Q: The target is a protein called Toxin, with this sequence: MDEFEFDEAKSQANLDKHGINFVAAQGLWKDPCLLEIRAKSEGEPRFLLIGKIGEKHWSAVVTYREACIRLISVRRSRKKEIELYES

The starting antibody Fv is: VH: QVQLVQSGAEVKKPGSSVKVSCKASGYNVYDYVISWVRQAPGQGLEYLGIILAEMGLDNYNEKFKGRVTITADKSTSTAYMELSSLRSEDTAVYYCARTGLDDSNGGKYSEVWGQGTMVTVSS VL: DVVMTQSPLSLPVTLGQPASISCRSSQSLVASDGEILLYWFQQRPGQSPRRLIYKVSNRFSGVPDRFSGSGSGTDFTLKISRVEAEDVGVYYCMQRYGSERTFGQGTKLEIK

Predicted starting complex, target first:
């Protein structure tokens, strides 16, 4: 069972910039093909998740804390990320 | 017209490592999504991992518990799969490929497979 | 892990006759959005694998229409309406649920 946390101000900023807030972005975890890649980071490990919500591909950056998924950013997937997801 | 050419067959002892190369003719594999699968004799296919080196993105099958490393070298236009701590059950033909799993827009991604590399692990 | 089981493992067929290959998964391949993540591959003798069918029933570009896929839930079928000599080879089903890919053990199609 997925539990999410996030900064409310960042969620609103993400909506303004990328057209999706972090509540709506949780729909990515309904994608059975959701692809997880460990991203390079100092300190707390970060992950890039590539998936679909409806017909659109989204790329989310997350970190895991205890039993929670912390959403950091979400944007439309780039062409090469879509290619990776569909390979 | 595009081909993926792999390195030749190898015979290895248990506990050693193997590194299989995969090179495209006419373009640089560093810029392409490359998958790796293997096929043990008389068995089905098994996914190892996938890489898009240009963007620093990769994903590995958890079954191999860090024994597999997939890389690509831009200067030589060559992708590599390295499998360490070899066991007899790692005896298989190893393939690199570029193959999409969704073709809803009429052949959106072309399909290219390497010829396969036989790796035999025996004492 | 999802286990994919094919039957038969060996399928001798007369040229021009239909062939049918079954694939069963150990769990449902129906995702929460209704997508069914079942794929078919062909491997001709001495060749690399090739794509045939994606998401149960959709043919990849260049796959002849004598190949068709069907099924739901855990039970899936690949059919060849009229087997040709070039269809000899091994056929694999595959699932892609989550980031995993699991193949069946293969069905060897031969001309008798």
């Amino acid at each position: 069972m997925d539990e999410f946390e996030f900064d409310e101000a960042k969620s609103q900023a993400n909506l303004d910039k990328h057209g999706i807030n972090f509540v709506a972005a949780q729909g990515l975890w309904k994608d059975p093909c959701l692809l997880e890649i460990r991203a390079k980071s100092e300190g707390e490990p970060r992950f890039l998740l590539i998936g679909k919500i409806g017909e659109k591909h989204w790329s989310a950056v997350v970190t895991y804390r205890e039993a929670c998924i912390r959403l950091i950013s979400v944007r439309r997937s780039r062409k090469k990320e879509i290619e990776l997801y569909e390979s | 017209q595009v081909q993926l050419v792999q390195s030749g067959a190898e015979v290895k002892k248990p506990g050693s490592s193997v590194k299989v190369s995969c090179k495209a003719s006419g373009y640089n594999v560093y810029d392409y999504v490359i998958s790796w699968v293997r096929q043990a004799p008389g068995q089905g296919l098994e996914y190892l991992g996938i890489i898009l080196a240009e963007m620093g993105l990769d994903n590995y099958n958890e079954k191999f518990k860090g024994r597999v490393t997939i890389t690509a070298d831009k200067s030589t236009s060559t992708a590599y799969m390295e499998l360490s701590s070899l066991r007899s059950e790692d005896t298989a033909v190893y393939y690199c490929a570029r193959t999409g799993l969704d073709d809803s827009n009429g052949g959106k991604y072309s399909e290219v497979w390497g010829q396969g590399t036989m790796v035999t692990v025996s004492s | 892990d999802v286990v994919m089981t094919q039957s038969p493992l060996s399928l001798p067929v007369t040229l021009g006759q239909p062939a049918s290959i079954s694939c069963r998964s150990s769990q449902s391949l129906v995702a929460s959005d209704g997508e069914i993540l079942l794929y078919w591959f062909q491997q001709r003798p001495g060749q690399s694998p090739r794509r045939l069918i994606y998401k149960v029933s959709n043919r990849f570009s260049g796959v002849p229409d004598r190949f068709s896929g069907s099924g739901s839930g855990t039970d899936f079928t690949l059919k060849i309406s009229r087997v040709e000599a070039e269809d000899v080879g091994v056929y694999y089903c595959m699932q892609r649920y989550g980031s995993e890919r699991t193949f069946g053990q293969g069905t060897k199609l031969e001309i008798k």

A: Every structure and binding outcome here is a model's prediction, not a measurement.

Q: Numbering each chain sequentially, does the light R101->Q variant retain less affinity than the starting design?

A: No, it is predicted to hold more, and it becomes the current lead. At this CDR-L3 position, both arginine and glutamine hydrogen bond to the backbone of target S87, so that bond needs no positive charge. Elsewhere, light S32 gains a hydrogen bond to the backbone of target G54, and light D33 settles against target E55. The smaller, neutral side chain may let the light chain sit more snugly.

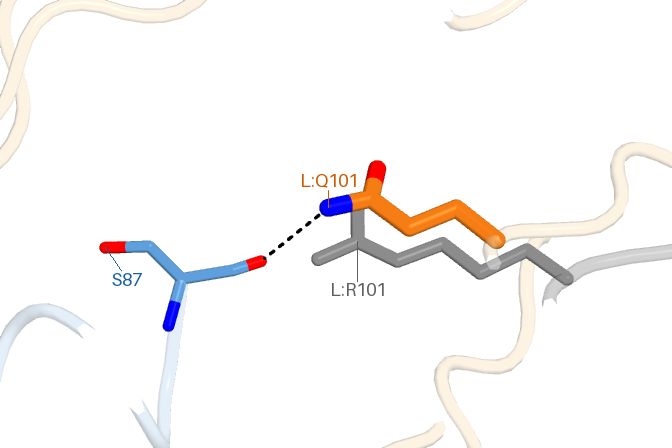
Light R101->Q beside target S87, with the old side chain gray, the new one orange and the target blue. The close-ups each come from a single predicted structure, whose polar contacts are dashed; the discussion ignores those that don't recur across predictions.

Q: Would you keep the light K55->R variant or drop it?

A: Drop it; predicted binding suffers badly. This CDR-L2 lysine lies against target E86 and forms a salt bridge with it. Arginine keeps the bridge but loses the packing. Light E35 also loses its salt bridge to target K52 and is no longer near the like charge of target E86, while heavy G56 gains a backbone hydrogen bond with target K40. Arginine's broader tip may shift the fit, despite its unchanged charge.

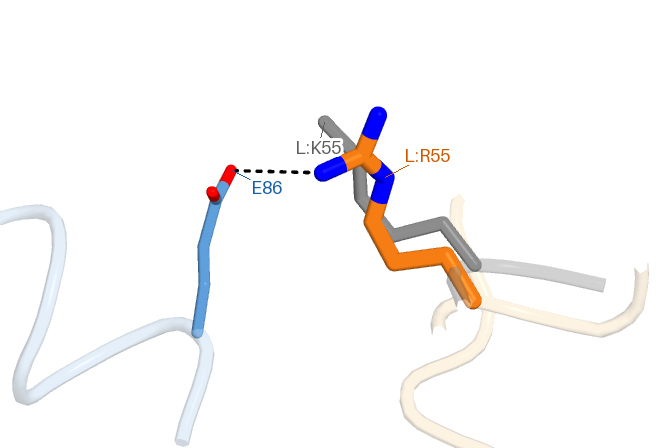
Light K55->R beside target E86.

Q: Rate heavy G100->R: helps, hurts, or neutral?

A: It hurts greatly in the prediction. This CDR-H3 glycine only grazes target E83. The arginine variant cannot be placed reliably on the target, so its contacts are unknown. Possibly a long side chain has no room here, or the loop needs glycine's flexibility.

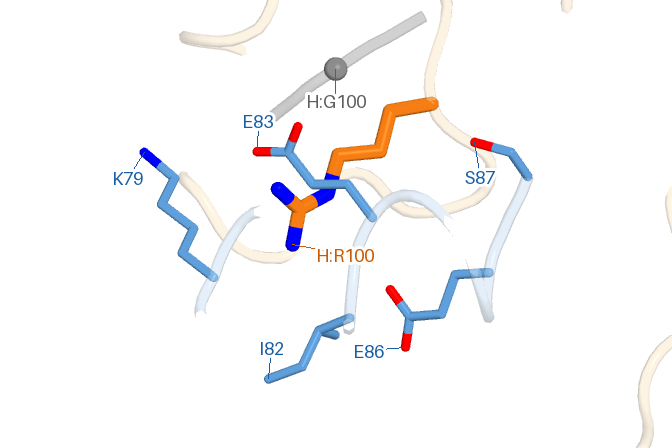
Heavy G100->R laid onto the earlier design's pose, with target K79, I82, E83, E86 and S87.

Q: Does light S99->N leave less affinity than the current lead has?

A: No, the modelled affinity is much higher, and the mutation is carried forward. Serine in CDR-L3 hydrogen bonds to the backbone of target E36. Asparagine keeps that bond and also rests against the residue, while light R96 regains contact with target C33. The larger amide may fit this target strand more closely.

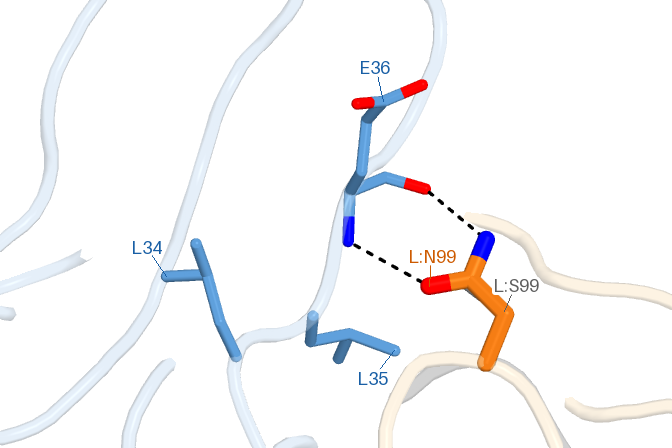
Light S99->N with target L34, L35 and E36.

Q: Keep or drop heavy D103->W?

A: Drop it; binding is expected to be far weaker. The CDR-H3 aspartate forms a salt bridge with target K79, whereas tryptophan only leans on that lysine. Heavy L101 also loses its packing with target K79, and heavy Y109 with target E83, which suggests that the bulky ring unsettles the loop along the target helix.

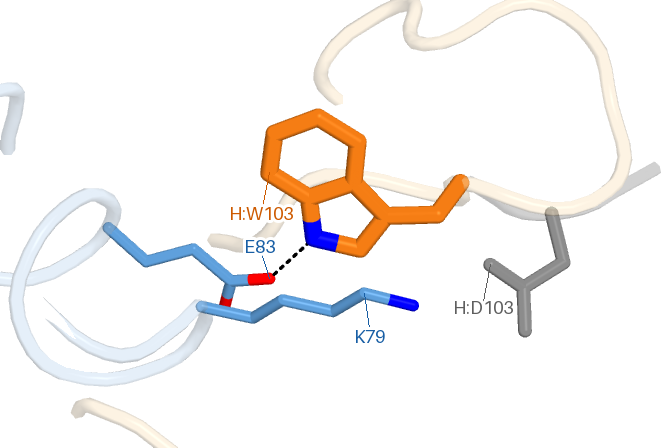
Heavy D103->W with target K79 and E83, the old binder laid onto the new pose.

Q: How do you rate light L29->F?

A: It helps predicted binding and joins the current lead. Leucine and phenylalanine at this CDR-L1 position both sit against target P32. No new partner appears, but aromatic rings often stack well on proline, so the same contact may simply be better made.

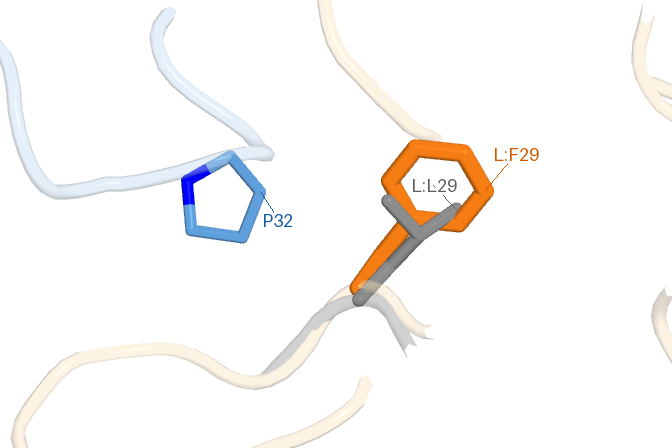
Light L29->F beside target P32.

Q: Does the heavy D103->E variant retain less affinity?

A: No, it is predicted to retain about the same, so the aspartate stays. The longer glutamate loses the salt bridge with target K79 and finds no lasting partner. That bridge therefore looks dispensable, and tryptophan's penalty here more likely comes from its bulk.

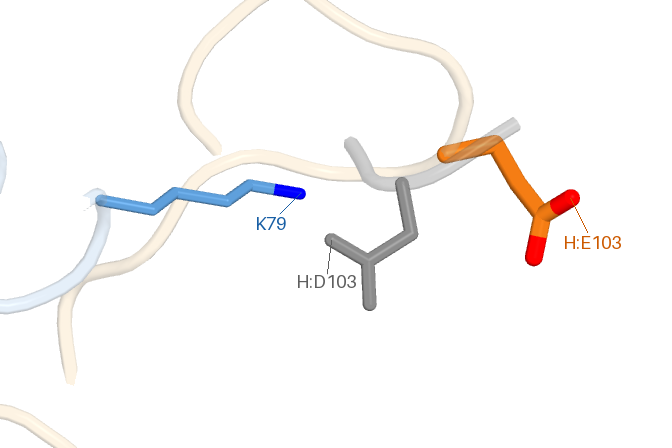
Heavy D103->E beside target K79.

Q: Would you keep heavy L101->R?

A: Either way; computed binding hardly shifts, and the current lead keeps leucine. Both residues at this CDR-H3 position touch target E83 and hydrogen bond to it through their backbone. Arginine trades packing against target K79 for a salt bridge with target E86, and the two changes may cancel.

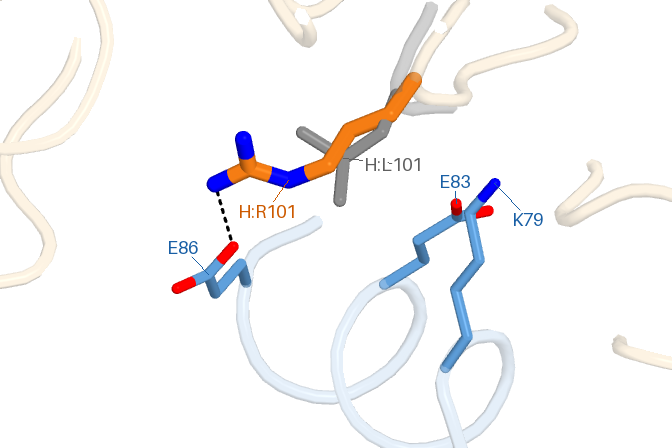
Heavy L101->R with target K79, E83 and E86.

Q: Does heavy M55->R help, hurt, or do neither?

A: Neither, by the prediction, so methionine stays. This CDR-H2 residue lies against target E81. Arginine preserves that contact and adds a salt bridge to it, but also brings its positive charge near target R78. The repulsion plausibly offsets the attraction.

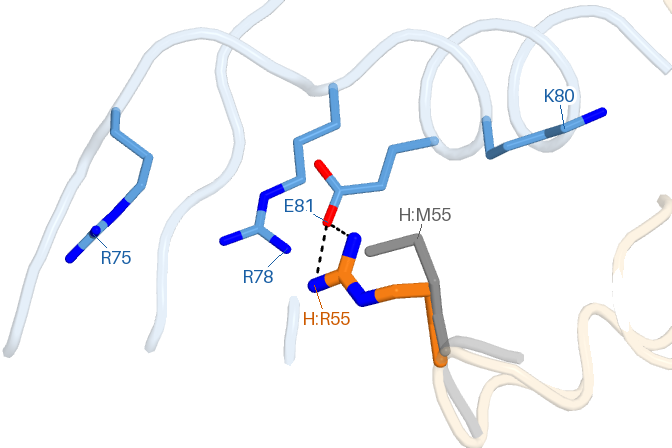
Heavy M55->R with target R75, R78, K80 and E81.

Q: Is affinity lower with heavy V33->I?

A: No, the modelled affinity is about the same, and valine remains. Either side chain in CDR-H1 nestles against target E83 and L84. The extra carbon reaches no new partner, and heavy L101 loses its backbone hydrogen bond to target E83 with no evident net cost.

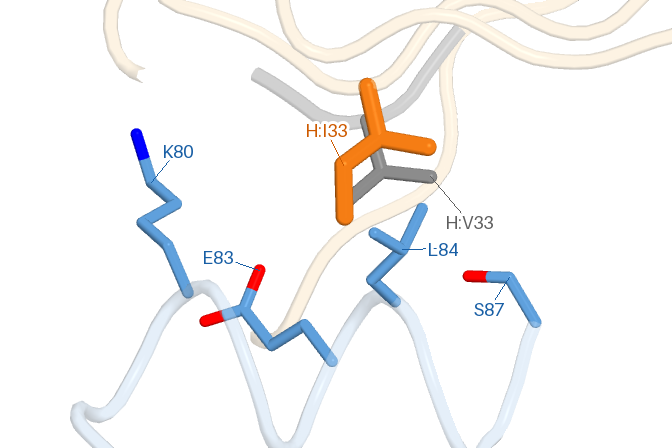
Heavy V33->I with target K80, E83, L84 and S87.

Q: Would you keep or drop light R96->D?

A: Drop it; predicted binding falls sharply. This CDR-L3 arginine touches target C33 and Y85 and hydrogen bonds to both backbones, linking two separate stretches of the target. The aspartate variant yields no trustworthy bound structure. A short, negative side chain presumably can neither span that gap nor donate those hydrogen bonds.

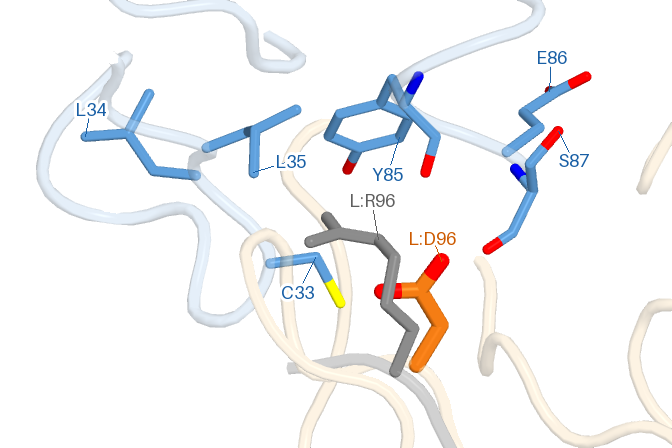
Light R96->D laid onto the earlier design's pose, with target C33, L34, L35, Y85, E86 and S87.

Q: What is your rating for light A31->D?

A: Neutral in the prediction, so alanine stays. From CDR-L1 it just brushes target D31, P32 and K52. Aspartate forms a salt bridge with target K52, but light D33 now lies near the like charge of target E55. Light D33 and E35 already pair with that lysine in the current lead, so another acid may add little.

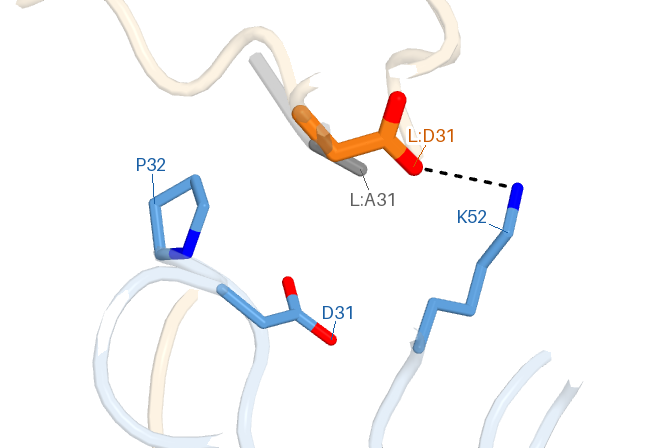
Light A31->D with target D31, P32 and K52.

Q: Does heavy D58->G cost any affinity?

A: No, computed affinity is roughly level, and the current lead is unchanged. Both residues make only glancing contact with target I37, so this CDR-H2 side chain seems to contribute little. Heavy L101 again loses its backbone hydrogen bond to target E83 without a clear penalty.

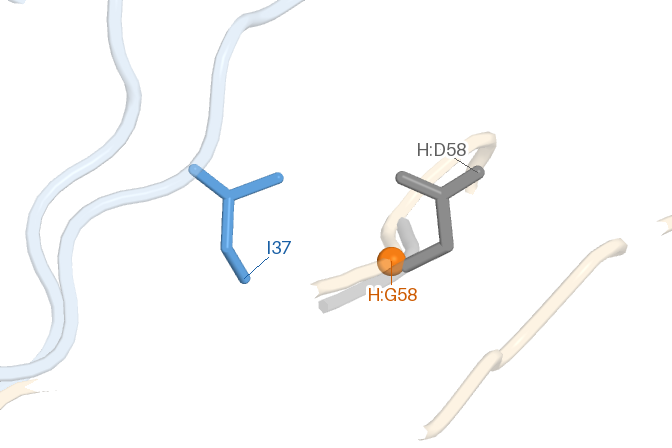
Heavy D58->G beside target I37.

Q: Is heavy T99->Y one to keep or drop?

A: Either would do; expected binding is about the same, so threonine remains. It sits in CDR-H3, scarcely reaching target E83 and S87. Tyrosine presses against target E86 and S87 and hydrogen bonds to the backbone of the former, which light L37 now touches too. The contacts don't explain why this brings no gain.

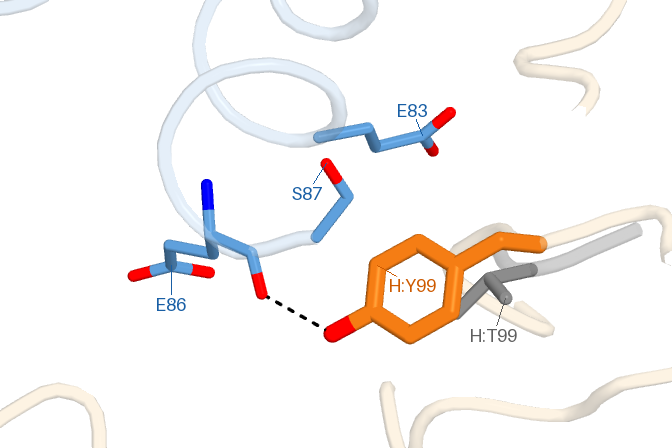
Heavy T99->Y with target E83, E86 and S87.

Q: Rate light N99->S: helps, hurts, or neutral?

A: It hurts predicted binding, so asparagine stays, in agreement with the earlier comparison at this position. Here both residues show just the same hydrogen bond to the backbone of target E36, so the contacts leave the preference unexplained.

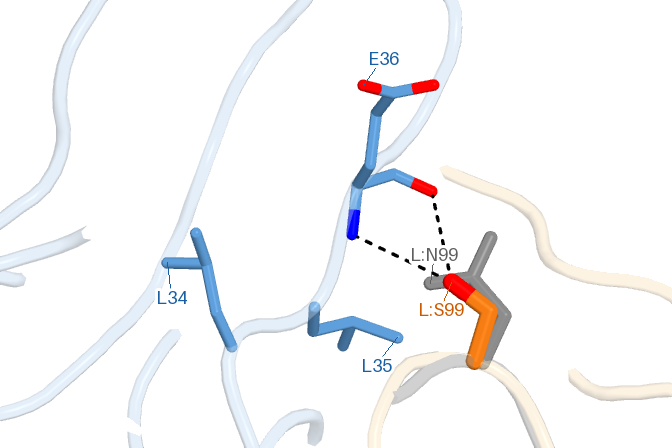
Light N99->S with target L34, L35 and E36.

Q: Which variant ranks best overall?

A: The one combining light R101->Q, S99->N and L29->F. It is predicted to bind far better than the start, with a confidently modelled interface. Its sequence is: VH: QVQLVQSGAEVKKPGSSVKVSCKASGYNVYDYVISWVRQAPGQGLEYLGIILAEMGLDNYNEKFKGRVTITADKSTSTAYMELSSLRSEDTAVYYCARTGLDDSNGGKYSEVWGQGTMVTVSS VL: DVVMTQSPLSLPVTLGQPASISCRSSQSFVASDGEILLYWFQQRPGQSPRRLIYKVSNRFSGVPDRFSGSGSGTDFTLKISRVEAEDVGVYYCMQRYGNEQTFGQGTKLEIK

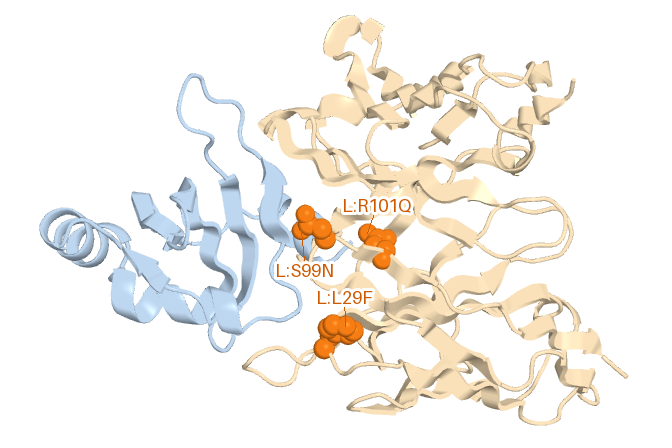
The whole final complex, with the target pale blue, the binder pale orange and side chains that differ from the start as orange spheres.

Q: What does this target want from a binder?

A: The predictions favor a light chain that hydrogen bonds to the target's backbone: arginine at light 96 for target C33 and Y85, asparagine at light 99 for target E36, and glutamine at light 101 for target S87. They also favor an aromatic ring at light 29 against target P32, and lysine at light 55 against target E86.

On the heavy chain, the modelled interface places hydrophobic V33, I50 and L57 around target L84, with L101 and Y109 along the same helix. Glycine is preferred to arginine at heavy 100, while heavy 103 accepts either acid.

The predictions argue against arginine at heavy 100 or light 55, tryptophan at heavy 103 and aspartate at light 96. New salt bridges bring no predicted gain where they replace packing or come with like charges nearby.